User: The starting design is a 66-residue helical minibinder against a bacterial anti-anti-sigma factor.

Target: MAIPMFSIEKAGDIAIIIPSPTAEKMAEELMLTATDLVLDPLDKMKPSGLIFDLSEVDYVGSLFLGFLLRCHKRVKKHGCEVVIAGASPNARELLHLTGLDTLWPIYNDRKEAIAALNSD

Starting binder: MDELEEEYERILKIMLKRFKKSPEKSNEEIEKIIKDIAKALFEDEEEENGKSPYEIFIEKIKKYLQ

Predicted complex (target, then binder):
């Protein structure tokens, strides 16, 4: 039985990864398996931009941030710009504590993130 | 200085500095966060001297947190 943890949408050359609430509480082994399922499509797509749309989750843990980092590492091989959209106050707090807010610009929603990626 | 690995080391240093200023998290909670992030950053790196870059980094952090 597969549990839907992530959906991937496309806006032109921009990939949008939308984690679902079930992704917040996944065990490490399941998270690593789900990571592989996302990484292969990203490798084939080679997007110019990647948005992590966090609007469906309220809380993020460090295991979840590890997933985002694995995606980031994969797409940076071809110069992809990576940003966050829709991060809750709880998500912003952990992004700040981990320093990942210096790696990923954070936008209020995917519309703003798309506009930013398309402007340059 | 623009290498991806140097960027990740910068982020880890920022994380350590910011955790020192966040007294509400226990050392055990902080250690878990650091391990999860470092594992993601270094998991594909080859071992040096019988230890992976992840293991080397974790050893340094445990000493620092004591």
């Amino acid at each position: 039985m597969a549990i839907p943890m992530f959906s991937i949408e496309k806006a032109g050359d921009i990939a949008i990864i939308i984690p679902s609430p079930t992704a917040e509480k996944m065990a490490e082994e399941l998270m690593l398996t789900a990571t592989d399922l996302v990484l292969d499509p990203l490798d084939k797509m080679k997007p110019s931009g990647l948005i992590f749309d966090l609007s469906e989750v309220d809380y993020v843990g460090s295991l979840f941030l590890g997933f985002l980092l694995r995606c980031h590492k994969r797409v940076k091989k071809h110069g992809c710009e990576v940003v966050i959209a829709g991060a809750s106050p709880n998500a912003r707090e952990l992004l700040h504590l981990t320093g990942l807010d210096t790696l990923w610009p954070i936008y209020n929603d995917r519309k703003e993130a798309i506009a930013a990626l398309n402007s340059d | 200085m623009d290498e991806l690995e140097e960027e990740y080391e910068r982020i880890l240093k920022i994380m350590l500095k910011r955790f020192k200023k966040s007294p509400e998290k226990s050392n055990e909670e902080i250690e878990k966060i650091i391990k999860d992030i470092a594992k993601a950053l270094f998991e594909d790196e080859e071992e040096e001297n019988g230890k992976s870059p992840y293991e080397i980094f974790i050893e340094k952090i445990k000493k620092y947190l004591q």

How does it sit?

Reply: Every structure and binding effect here is predicted, and none is measured. Two binder helices cover a largely helical, leucine-rich target surface. On helix 1, Ile11, Met15 and Phe19 meet the target's Leu97, Thr98, Leu100 and Leu103, while Arg18 hydrogen-bonds to target His96 and pairs with Asp101. On helix 2, Ile37, Ala40 and Leu41 gather around target Leu69, and Asp36 hydrogen-bonds to target Ser62. In the following loop, Glu43 and Asp44 form salt bridges with target Arg70 and Lys73. This design is our initial reference, the best so far, against which swaps are judged.

User: What does I33E+D36Q+K39R do in the first round?

Reply: It is strongly disfavored by the calculation, so the reference stays. Binder Ile33 and Asp36 originally rest against target Ser62, and Lys39 only grazes target Glu28 and Arg70. The variant cannot be placed reliably. A charge replacing a hydrophobic contact, or a disturbed hydrogen bond, could be responsible, but no swap is isolated.

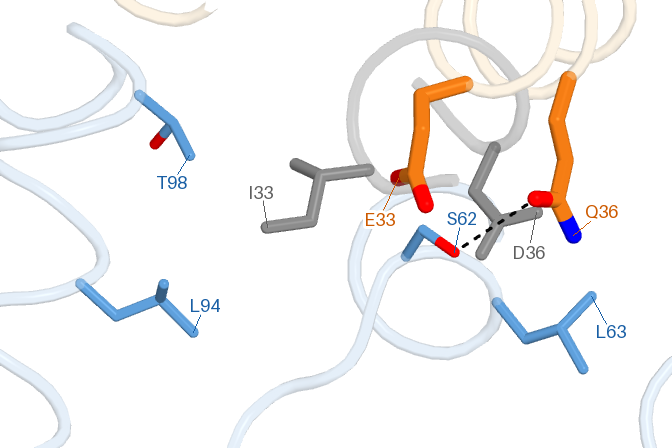
I33E+D36Q near target Ser62, Leu63, Leu94 and Thr98, with old side chains gray, new ones orange and target residues blue. Here and below, any dashes link polar atoms that lie close in one sampled model; a bond that most other predictions lack is treated as absent in the text.

User: What about E7Q+I56S+I61A?

Reply: The modelled interaction gets stronger, and this becomes the reference. Binder residue 7 loses its charge but still leans on target Leu103, possibly a better match for a nonpolar neighbor. Positions 56 and 61, on helix 3, have no lasting target contact before or after. Elsewhere, binder Asp36 gains a hydrogen bond to the target's Leu63 backbone, and Ile37 reaches target Thr98. The credit belongs to the set.

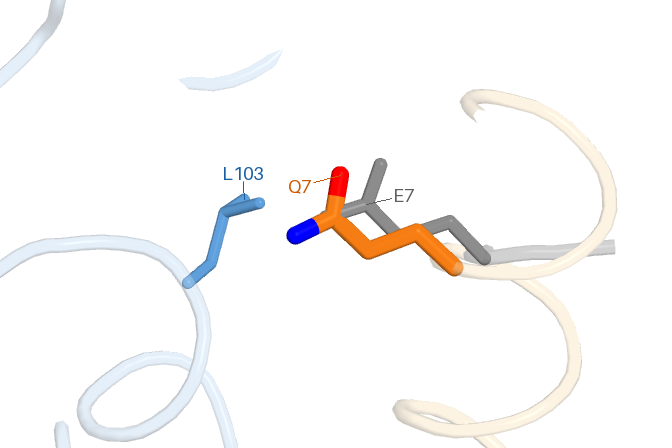
E7Q beside target Leu103.

User: And F19V?

Reply: This swap is predicted to boost binding and is carried forward. Both side chains touch target Leu97 from helix 1. The aromatic ring is evidently dispensable, and compact valine may fit more comfortably against that leucine.

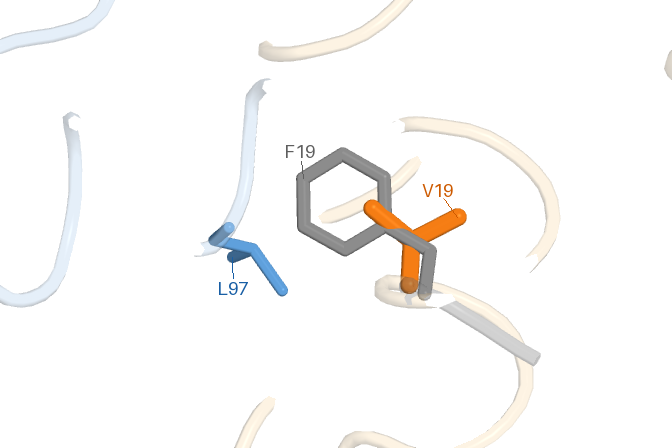
F19V beside target Leu97.

User: How does I37V+L41M fare?

Reply: The calculation favors the pair, which joins the reference. On helix 2, Ile37 presses against target Leu69 and Thr98, whereas the shorter Val37 only brushes them. Met41 keeps Leu41's contact with target Leu69 but drops its backbone hydrogen bond to Lys73. Meanwhile, binder Leu4 gains contact with target Lys73, and Tyr8 with target Leu69. A smaller residue and a flexible one may together let helix 1 settle closer.

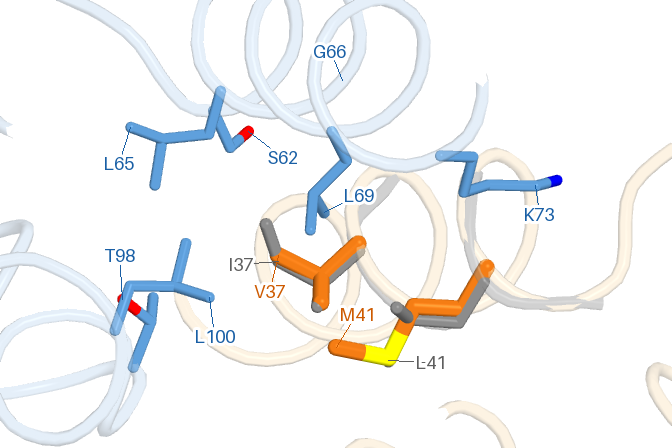
I37V+L41M among target Leu65, Leu69, Lys73 and Thr98.

User: What happens with Y8F?

Reply: Predicted binding is essentially unchanged, and the reference keeps Tyr8. Phenylalanine preserves this helix 1 residue's packing against target Leu69, His72 and Lys73, but cannot hydrogen-bond to His72. Binder Val37 gains contact with target Thr98. The hydroxyl appears to add little overall.

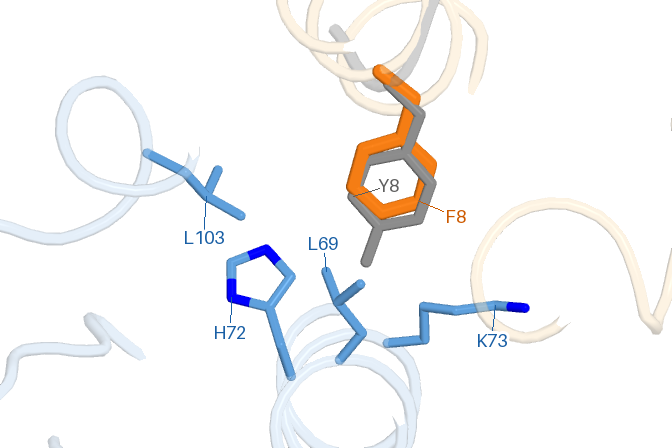
Y8F among target Leu69, His72, Lys73 and Leu103.

User: And E45Q+I58M+K60E?

Reply: The modelled interaction gets weaker, so the set is dropped. Binder loop position 45 and helix 3 positions 58 and 60 make no persistent target contact in either form, and binder Asp44 even gains a salt bridge to target Lys73. The contacts don't explain the decline.

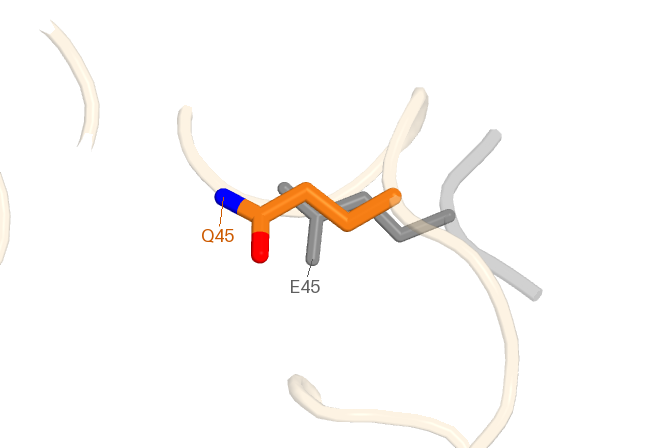
E45Q, with no target residue close enough to draw.

User: What does L4V+I14Q+E43L do?

Reply: It is predicted to diminish binding sharply and is discarded. In the reference, binder Leu4 touches target Lys73, Ile14 skims target Gly99 and Thr102, and Glu43 pairs with target Arg70. No dependable pose emerges for the variant. Leucine cannot form that salt bridge, a plausible cost, though both helix 1 swaps may contribute.

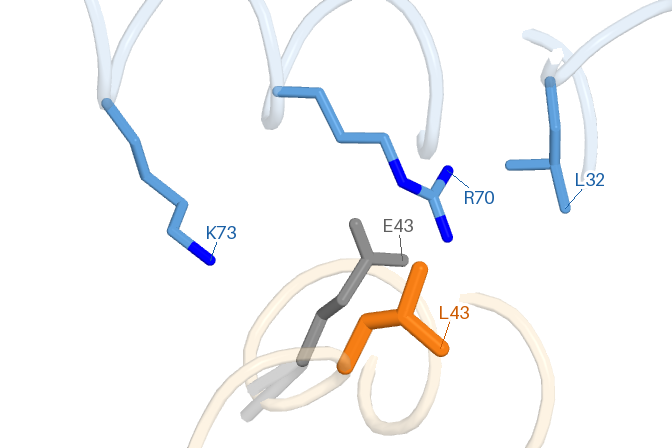
E43L near target Leu32, Arg70 and Lys73, with the variant laid onto the earlier design's pose.

User: How about K32Q+D36P+E43D?

Reply: This round is disfavored by the calculation, and the reference holds. Binder residue 32 stays marginal near target Ser62. Pro36 still touches target Ser62 and Leu63 but loses aspartate's hydrogen bonds to both, and proline may also strain helix 2. The shorter Asp43 retains the salt bridge to target Arg70 without the packing. Binder Ile33 trades packing on target Ser62 for a backbone hydrogen bond, and Asp44 pairs with target Lys73, apparently without making up the difference.

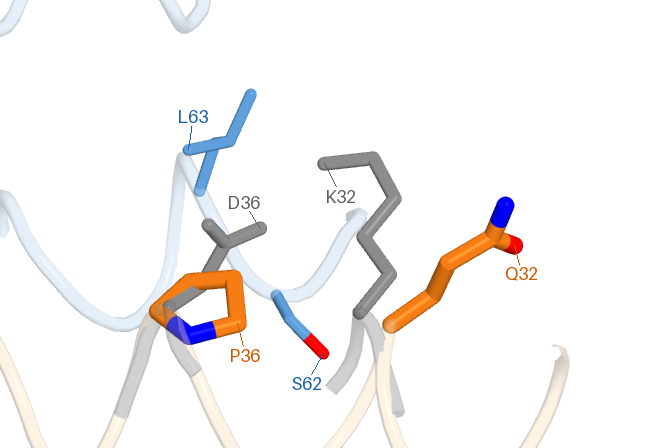
K32Q+D36P beside target Ser62 and Leu63.

User: And Y8F+K35R?

Reply: The modelled interaction stays about level, so neither is kept. Binder Phe8 lies against target Leu69 and Lys73 but loses tyrosine's contacts with His72, while Asp44 gains a salt bridge to target Lys73. Position 35, on helix 2, remains positive and without a steady partner.

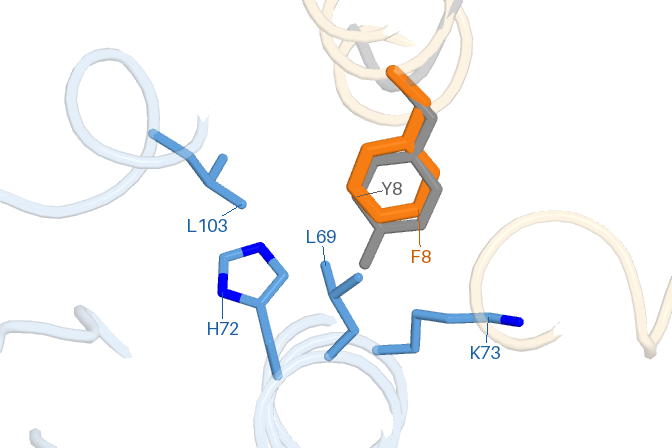
Y8F near target Leu69, His72, Lys73 and Leu103.

User: What about Y8F+I30K?

Reply: The calculation has no real preference, leaving the reference in place. The binder's ring keeps its packing without the hydrogen bond to target His72, and Val37 meets target Thr98. Position 30, on helix 2, engages the target in neither form, which may be why a charge is tolerated.

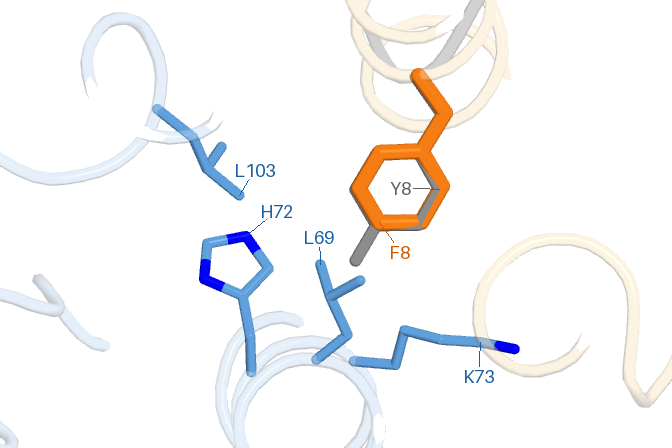
Y8F with target Leu69, His72, Lys73 and Leu103.

User: What does E5Q do?

Reply: It leaves predicted binding much the same and is not adopted. Neither glutamate nor glutamine at this helix 1 position holds a target contact, so the charge seems unimportant.

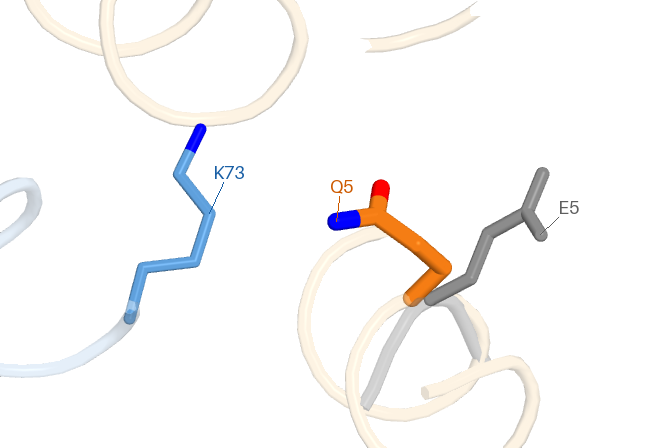
E5Q with target Lys73.

User: And K25R+M41Q?

Reply: The pair is predicted to diminish binding and is set aside. In the binder's loop, Arg25 keeps lysine's contact with target Leu97 and adds a salt bridge to Glu93. Gln41 makes a backbone hydrogen bond to target Lys73 but gives up methionine's packing on Leu69. Binder Leu4 also leaves target Lys73, while Tyr8 reaches target Leu103. Losing hydrophobic cover over Leu69 may outweigh the gains.

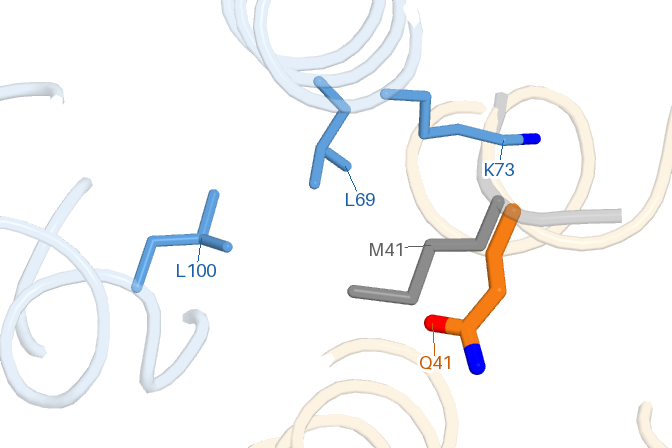
M41Q among target Leu69, Lys73 and Leu100.

User: How does Y8F+N27L fare?

Reply: Computed binding hardly moves, and the reference stands. Binder Phe8 again keeps the ring contacts without the hydrogen bond, and Val37 touches target Thr98. Leu27, on helix 2, finds no stable target partner, just like the asparagine it replaces.

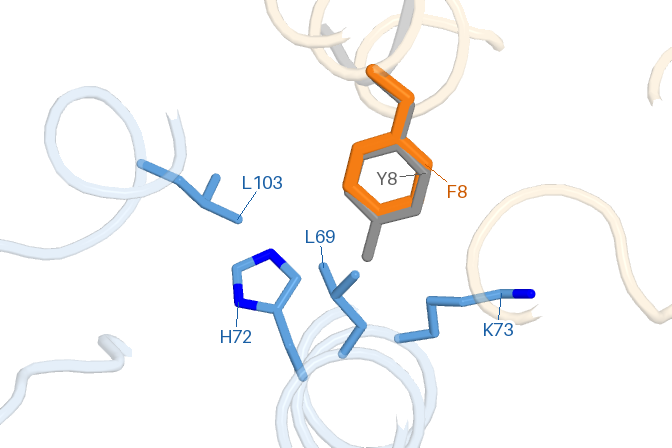
Y8F beside target Leu69, His72, Lys73 and Leu103.

User: What about I11W+I14Y?

Reply: The modelled interaction gets far weaker, so both are rejected. In the reference, binder Ile11 nestles against target Gly99, Leu100 and Leu103, with Ile14 at the fringe. The variant has no trustworthy placement. Two bulky aromatics on this face of helix 1 may simply lack room.

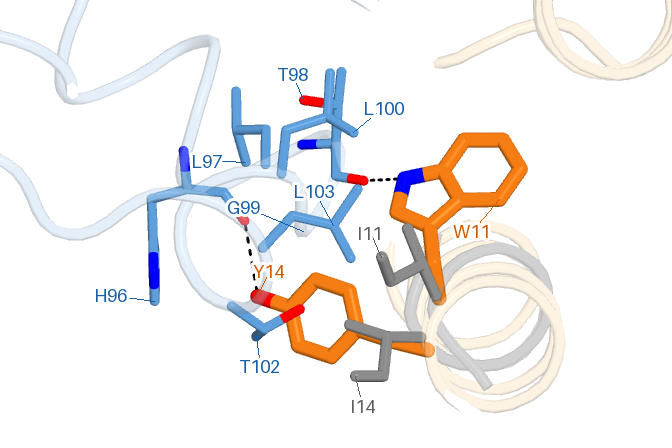
I11W+I14Y near target Leu97, Gly99, Leu100, Thr102 and Leu103.

User: And M15L+A40S?

Reply: The calculation heavily disfavors this pair, and it is dropped. Binder Met15 normally rests on target Thr98, while Ala40 tucks against target Gly66, Leu69 and Arg70. The new pose is too uncertain to read. Branched leucine may fit less well than flexible methionine, or serine may bury an unsatisfied hydroxyl.

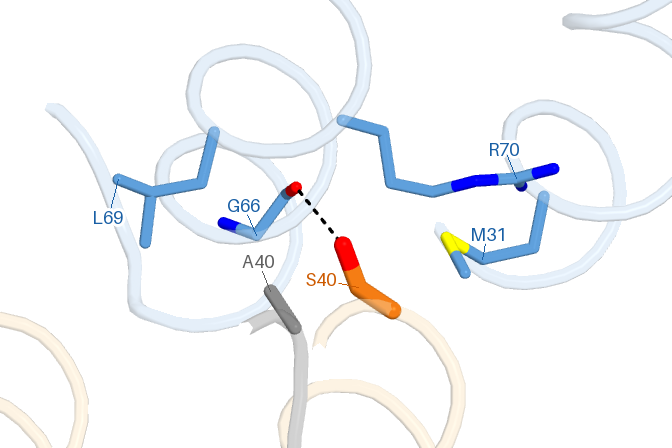
A40S among target Met31, Gly66, Leu69 and Arg70.

User: What happens with I14V+E24D+V37A?

Reply: Predicted binding falls steeply, and the reference is retained. The binder adopts a different pose. Val14 meets target Leu97, whereas Ile14 skims Gly99 and Thr102. Ala37 only grazes target Leu63, away from valine's neighbors Leu65, Leu69 and Thr98. Loop residue 24 no longer sits near the like-charged target Glu93, but any relief is insufficient. Trimming two hydrophobic side chains may remove support for the original seating.

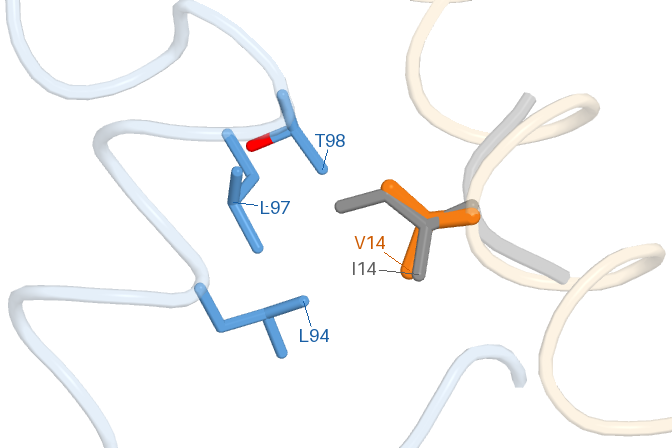
I14V near target Leu94, Leu97 and Thr98, with the old binder laid onto the new pose.

User: And K13E?

Reply: The modelled interaction is about as strong as before, so Lys13 stays. Neither side chain at this helix 1 position keeps in touch with the target, which probably explains why reversing the charge matters so little.

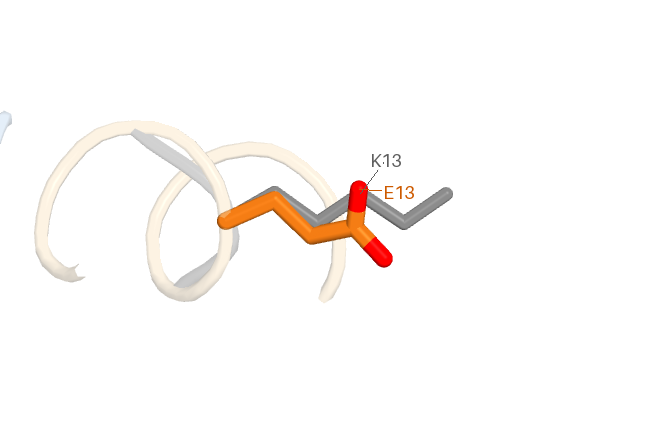
K13E, with no target residue near enough to show.

User: Which design comes out best overall?

Reply: The one carrying E7Q+F19V+I37V+L41M+I56S+I61A. The calculation strongly favors it over the start, and its interface is predicted with confidence.

Final binder: MDELEEQYERILKIMLKRVKKSPEKSNEEIEKIIKDVAKAMFEDEEEENGKSPYESFIEKAKKYLQ

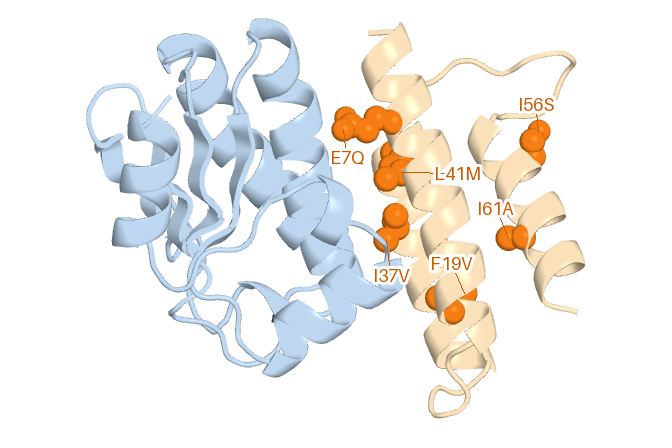
The whole final complex, with the target pale blue, the binder pale orange and side chains that differ from the start as orange spheres.

User: What does this target want from a binder?

Reply: The predictions favor a closely fitted hydrophobic face with polar contacts around it. On binder helix 1, that means an aromatic ring at 8, either tyrosine or phenylalanine, Ile11 against target Leu100 and Leu103, and Met15 on target Thr98. Valine is preferred to phenylalanine at 19, the only gain traced to a single swap. On helix 2, the favored design puts Ile33 against target Ser62 and Leu94, small Ala40 against target Gly66, and Met41, accompanied by Val37, over target Leu69.

Around that core, it keeps binder Asp36 hydrogen-bonded to target Ser62 and Leu63, and Glu43 paired with target Arg70. Binder Arg18 engages target His96 and Asp101, though no swap tests it.

The predictions argue against bulky aromatics at 11 and 14, polar replacements at 33, 40 or 41, proline or glutamine at 36, leucine at 43, and shrinking 37 to alanine. Each warning comes from combined swaps, so individual blame is uncertain. Changes away from the interface are often neutral but can matter in either direction, and an added salt bridge does not guarantee better predicted binding when packing is lost alongside it.